Nanobody substitutions against a bacterial DinB-like protein

A histidine, clustered with two others among the helices, marks this site on a bacterial DinB-like domain-containing protein. The structures and outcomes below were all computed, so effects on binding are informed guesses rather than measurements.

Target sequence: MTITLKDILKDHVRTMHGIIRKVIDDITEEESMRTIGSSPNHIKWQTGHLVFAAMLAGGALGAEMHPPEGWDKLFGRGAEPPDKQKHFPPMAQLRAQLYDFQAQIVSQIESVAEDRLTTRRQISGTWEDTPLNAVLFLCGHDFYHCGQIAMIRHDLGRERSFG

Starting nanobody: QVQLQESGGGLVQAGDSLRLSCAASGRGFSTYAVGWFRQAPGKEREFVAASGGGTLYADSVKGRFTISRNNAKNTVYLQMNSLKPEDTAVYYCVASRDDPRFLARLGEDLGYWGQGTQVTVSS

Folding the sequences together gives this model.
Amino acid sequence: MTITLKDILKDHVRTMHGIIRKVIDDITEEESMRTIGSSPNHIKWQTGHLVFAAMLAGGALGAEMHPPEGWDKLFGRGAEPPDKQKHFPPMAQLRAQLYDFQAQIVSQIESVAEDRLTTRRQISGTWEDTPLNAVLFLCGHDFYHCGQIAMIRHDLGRERSFG
Amino acid sequence: QVQLQESGGGLVQAGDSLRLSCAASGRGFSTYAVGWFRQAPGKEREFVAASGGGTLYADSVKGRFTISRNNAKNTVYLQMNSLKPEDTAVYYCVASRDDPRFLARLGEDLGYWGQGTQVTVSS
Repeated sequence: MTITLKDILKDHVRTMHGIIRKVIDDITEEESMRTIGSSPNHIKWQTGHLVFAAMLAGGALGAEMHPPEGWDKLFGRGAEPPDKQKHFPPMAQLRAQLYDFQAQIVSQIESVAEDRLTTRRQISGTWEDTPLNAVLFLCGHDFYHCGQIAMIRHDLGRERSFG
Repeated sequence: QVQLQESGGGLVQAGDSLRLSCAASGRGFSTYAVGWFRQAPGKEREFVAASGGGTLYADSVKGRFTISRNNAKNTVYLQMNSLKPEDTAVYYCVASRDDPRFLARLGEDLGYWGQGTQVTVSS
């Protein structure tokens, strides 16, 4: 069997979704507000930030995804720094939204026309790219944030999430 | 909180230099990637340069613009040399908790923006 571009993309995306789940699924509400060093980027903020990154990935693939009303002020364009905000959604709600968007991304990869996947288009602002390359780039962004979350988990005394 | 204030814009002649400053206030400045976007009249905003764990420049400004950072003063600078009329724009300071490479592509949707400072380059 010849492996398709969709097969490769889906495998990378599912791998990143699995890694994200490993680092956030068991985080308690109290732990979700923990930071490391001078960074204000607690796990709750990082999870909400990833919801908006997932929205961009979905949009590149042709799936319009809409985070809950008001979340843009917490995690999106013009959001205030997380150390000023005191009214974040529960961690369980953030995880549920992220996992829902992740499922939609996988579904959209399965249905998107190959032509769309490989044709350059506007992704965000002036970023022009193929949806294929854009989604792969956003997988790297996911991994970057998983690393930051893993460091917070280590500071909490949790076992390593990866080898 | 990070609040950003740009300064140093103005009217100059082609070939001149300007230095823009972005003063940041708030906790954790050193953990942010900070950079510049610009928007020419009637055009989309575009990435110019970013500083964080490293530096990144748009192709259109490489060799002419230099970004630098003074963490002690919570300030990022954009030194703009050999200015061209095409550089005329409002220049925005943008901060992000992401690496500079993510700021370049994601900063418009996921970054914190200053008010902007006008740079006008006449022929």

That histidine is the target's H141, and its companions are H49 and H145. Numbering runs sequentially along each chain, without an antibody scheme. Each variant was compared with the template, meaning the best design so far.

Variant 1. The first substitution was L110→F in the nanobody's CDR3 loop. The starting design had no reliable pose, so L110 had no contacts to describe. This variant outperformed it by a wide margin in silico and became the template. F110 lay against the target's H49, F52 and L56, where a broad ring probably suited the aromatic and aliphatic surface.

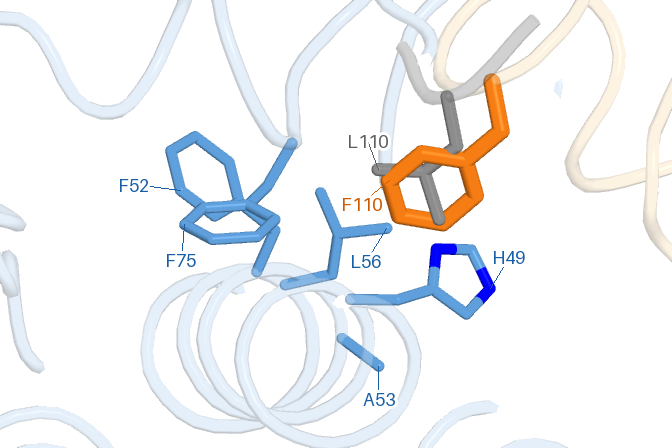
L110→F beside target H49, F52 and L56, with the old side chain gray, the new one orange and target residues blue. Here and below, any dashes link polar atoms that lie close in one sampled model; the discussion ignores those that don't recur across predictions.

Variant 2. R27→K altered a CDR1 arginine that formed a salt bridge with the target's D83. The variant performed on a par with the template, which was retained. K27 found no lasting partner, while the nanobody's R97 gained contact with target P40. The salt bridge apparently mattered little, or its loss was offset.

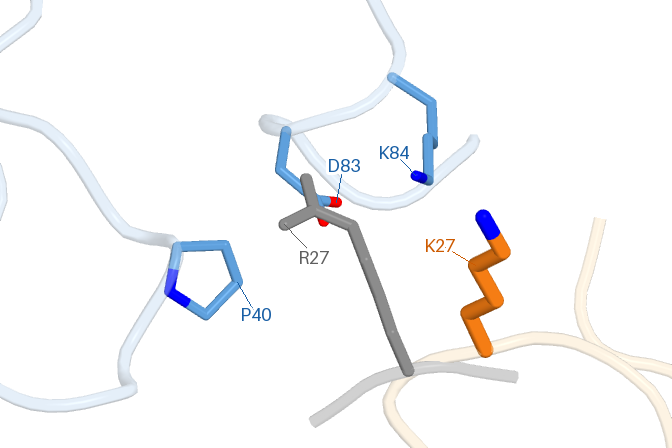
R27→K with target P40, D83 and K84.

Variant 3. F110→G removed the ring resting on target H49, F52 and L56. It underperformed badly in silico and was dropped. The complex could no longer be placed with confidence, suggesting that glycine, which has no side chain, left the nanobody without an anchor.

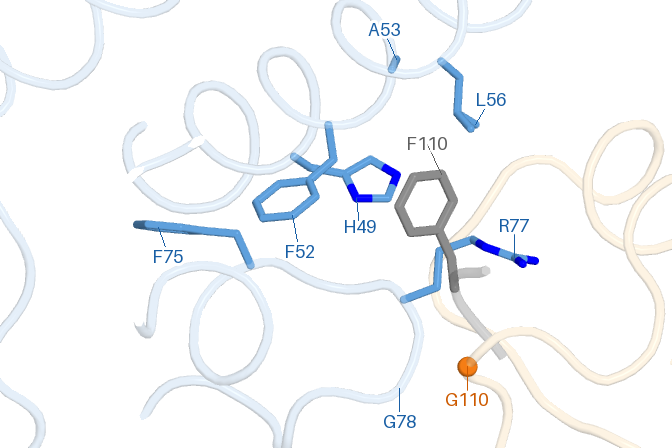
F110→G with target residues including H49, F52 and L56.

Variant 4. D98→P replaced a CDR3 aspartate that hydrogen-bonded to target H49, H141 and H145. The template stayed, as this variant underperformed it severely. No dependable pose emerged. Proline cannot reproduce a carboxylate's hydrogen bonds and also restricts the backbone, and either effect could have been responsible.

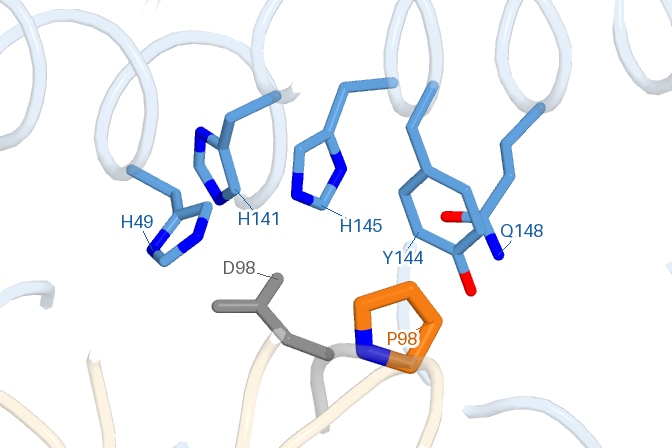
D98→P laid onto the earlier design's pose, with target residues including H49, H141 and H145.

Variant 5. R97→S shortened a CDR3 residue that leaned on target W45 and P81. The result outperformed the template in silico and replaced it. S97 still touched W45, hydrogen-bonded to target N41, and used its backbone to bond with target Y144. The nanobody's Q1 moved from target E80 to D83 and K84, its R27 bonded to target T35, and its Y112 left target G78 and A79. A small polar residue probably fitted this spot better, although the wider shifts may have contributed.

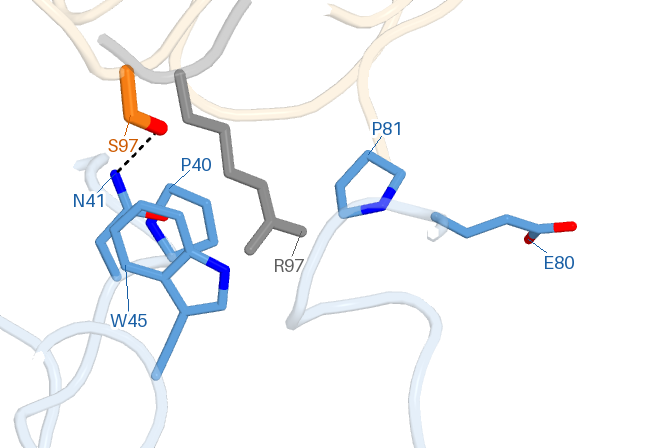
R97→S with target P40, N41, W45, E80 and P81.

Variant 6. D109→A changed a CDR3 aspartate that touched target L56, formed a salt bridge with R77 and hydrogen-bonded to S124. It underperformed in silico and was set aside. A109 held only a backbone-to-backbone bond with R77, and the nanobody's Q1 and R27 lost contacts too. A methyl group offers neither charge nor hydrogen bonding, which likely explained the decline.

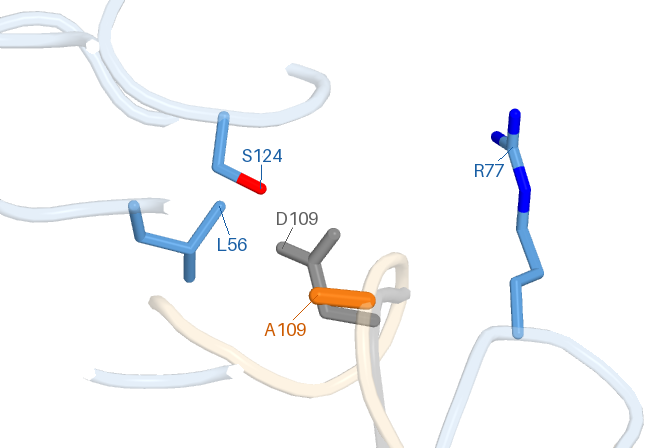
D109→A with target L56, R77 and S124.

Variant 7. D109→P put proline in place of the same partner of target L56, R77 and S124. This variant heavily underperformed the template, which remained. The nanobody adopted another pose, with P109 against target W45. Losing the carboxylate while stiffening the loop probably disfavored the earlier arrangement.

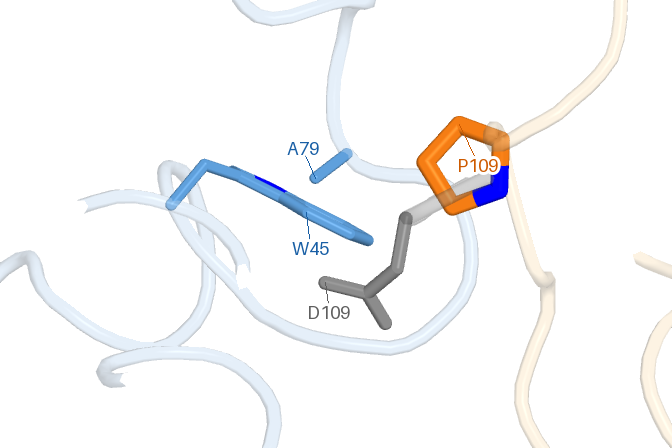
D109→P with target W45 and A79, the old binder laid onto the new pose.

Variant 8. Y112→L exchanged the CDR3 tyrosine that lay on target E80 and P81. The substitution underperformed in silico and was not kept. L112 touched target G78 instead. The nanobody's Q1 and Y32 picked up E80 and P81, but Q1 lost target D83 and K84. Aromatic rings stack well on proline, and branched leucine was presumably a poorer match.

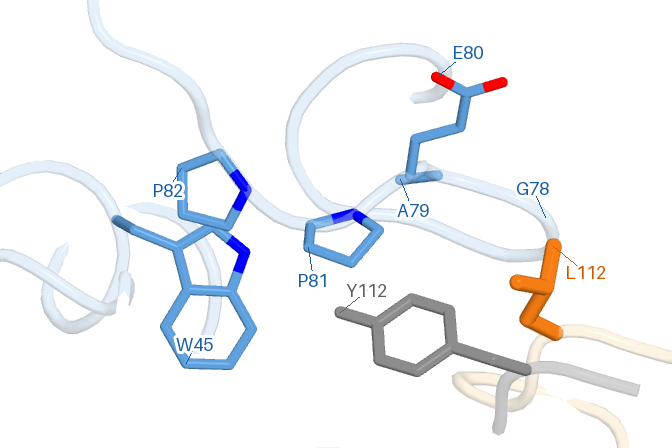
Y112→L with target residues including G78, E80 and P81.

Variant 9. F110→L restored the original leucine, now alongside S97, in place of the ring covering target H49, F52 and L56. It underperformed by a large margin and was discarded. L110 reached only H49, and the nanobody's R105, L106 and E108 lost their contacts with target D129, F137 and T126, respectively. E108 gained a salt bridge with target R77, but the nanobody's R45 also approached that like charge. Leucine seemed too small to span the patch and steady the loop.

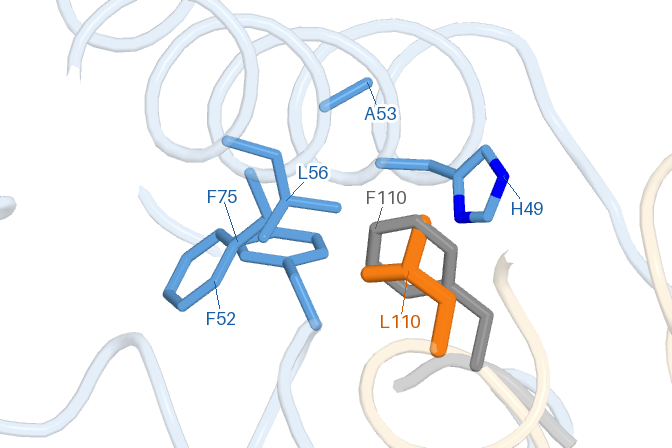
F110→L with target H49, F52, A53, L56 and F75.

Variant 10. Y112→S put a small hydroxyl side chain where the ring had met target E80 and P81. In silico it underperformed sharply, leaving the template unchanged. S112 only grazed target A79, while the nanobody's R27 lost hydrogen bonds and its R105 lost the salt bridge to target D129. A hydroxyl without the ring apparently could not hold this target loop.

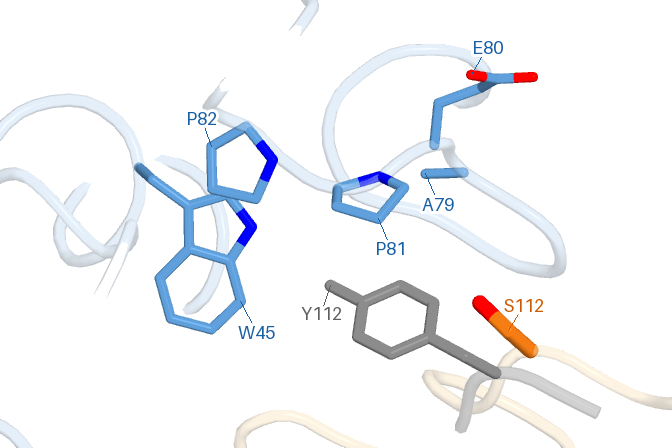
Y112→S with target residues including A79, E80 and P81.

Variant 11. Y112→N introduced an amide at the same contact with target E80 and P81. This variant also greatly underperformed and was rejected. N112 made no persistent contact, and the nanobody's Q1 let go of target D83 and K84. The position seemed to need packing surface more than polarity.

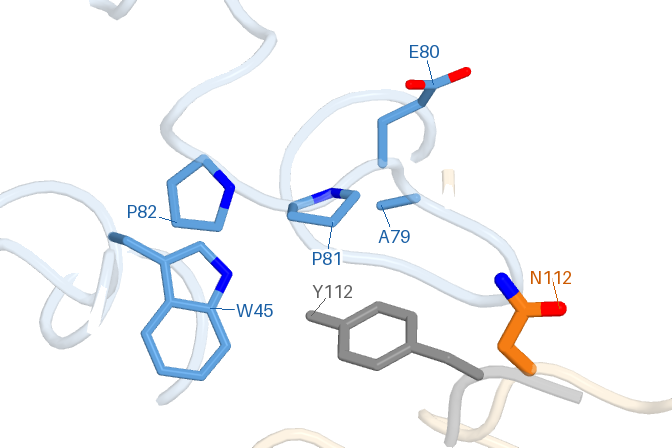
Y112→N with target residues including E80 and P81.

Variant 12. D109→S substituted a neutral polar residue for the aspartate contacting target L56, R77 and S124. It underperformed drastically in silico and went no further. S109 kept a hydrogen bond to S124 and made a backbone bond with R77, but the salt bridge was gone and the nanobody's R45 sat near R77. All three replacements lacked the negative charge, pointing to it as the likely requirement. The contacts did not clearly explain why serine fared worse than alanine.

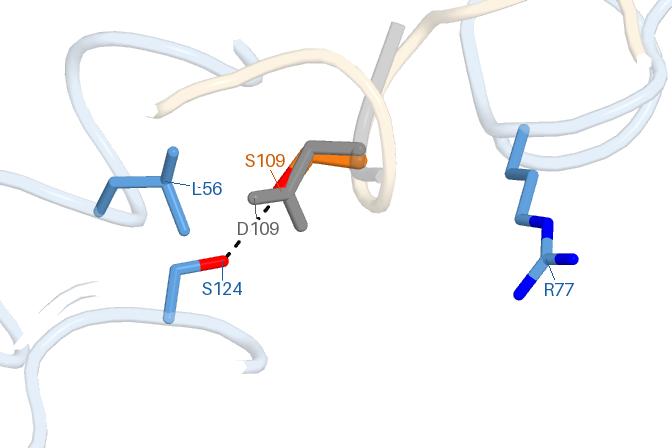
D109→S with target L56, R77 and S124.

Variant 13. Y112→G deleted the side chain that rested on target E80 and P81. The template was kept, since the variant underperformed it by far. The pose changed, and G112 merely brushed P81. Across the replacements, leucine cost least, consistent with bulk helping and an aromatic ring helping most.

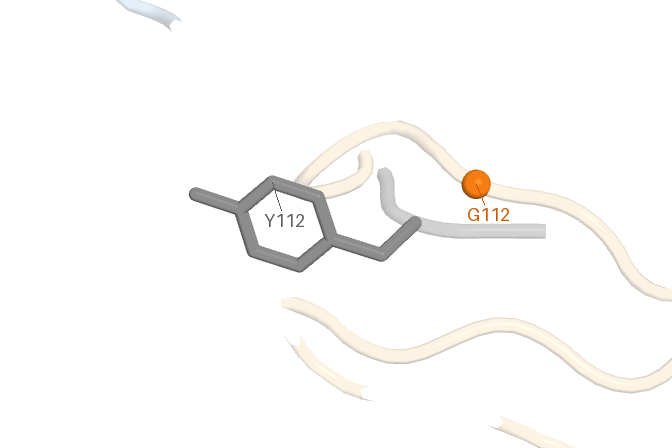
Y112→G with the old binder laid onto the new pose and no target residue close enough to be drawn.

Variant 14. F102→L replaced a CDR3 ring nestled against target F137, G140, H141 and Y144. It underperformed steeply in silico and was not adopted. L102 kept the aromatic neighbors but lost G140. The nanobody's S97 also lost its bond to target N41, and its D98 those to target H49 and H141. The flat ring probably filled the space over the glycine and helped position these polar contacts.

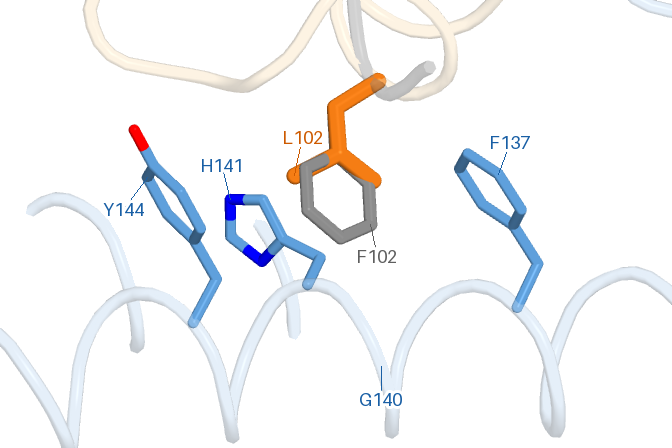
F102→L with target F137, G140, H141 and Y144.

Variant 15. D99→G removed a CDR3 aspartate that pressed against target Y144. This variant outperformed the template in silico and took its place. G99 scarcely touched Y144, while neighboring D98 now packed against target H141. Glycine may have let the loop settle, or removed a charge that had no partner.

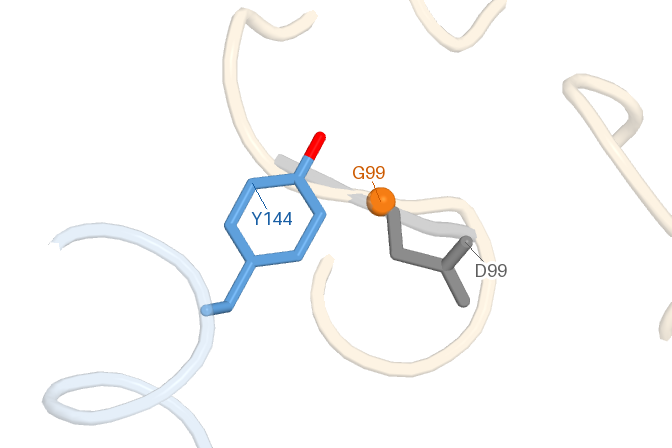
D99→G with target Y144.

Variant 16. F110→L was tried on the template carrying G99, where the ring still contacted target H49, F52 and L56. Again it underperformed by a wide margin and was dropped. L110 touched only H49, the nanobody's E44 lost target T126, and its R45 approached target R77. New contacts, including the nanobody's V2 on target P81, apparently could not make up for the ring.

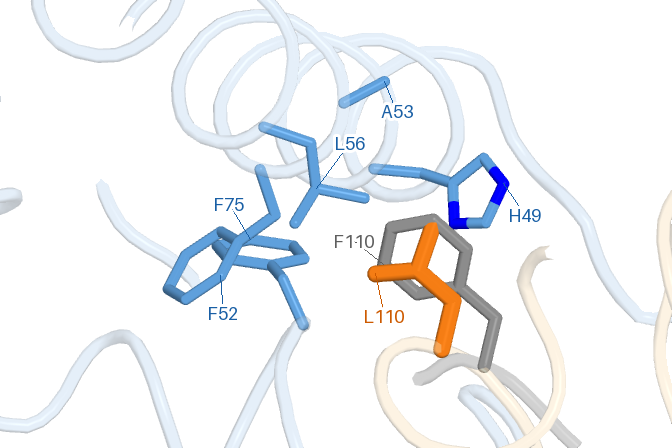
F110→L with target H49, F52, A53, L56 and F75.

The best design overall was variant 15, carrying L110→F, R97→S and D99→G. It far outperformed the starting nanobody in silico, and its interface was predicted with confidence.

Final nanobody: QVQLQESGGGLVQAGDSLRLSCAASGRGFSTYAVGWFRQAPGKEREFVAASGGGTLYADSVKGRFTISRNNAKNTVYLQMNSLKPEDTAVYYCVASSDGPRFLARLGEDFGYWGQGTQVTVSS

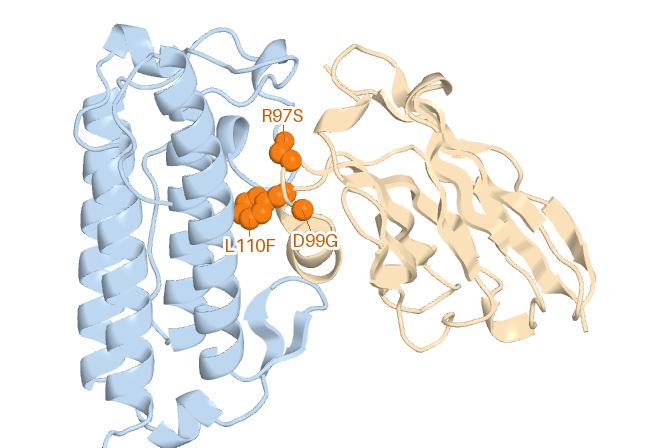
The final complex, with the target pale blue, the nanobody pale orange and the side chains that differ from the start as orange spheres.

The predictions favored an interface carried by CDR3, with three aromatic side chains: F110 on target H49, F52 and L56, F102 on target F137, G140, H141 and Y144, and Y112 on target E80 and P81. They also favored two aspartates: D109 facing target R77 and S124, and D98 facing the histidines, although only proline was tried there. The nanobody's R105 and L106 packed on target W127 and F137, and its E108 bonded to target T126, but these positions were never varied.

Small residues were preferred at nanobody positions 97 (serine) and 99 (glycine), while arginine and lysine did about equally well at 27. The changes predicted to weaken binding, and so to avoid, were trading any of the three rings for a smaller side chain, removing the charge at 109, and placing proline at 98 or 109.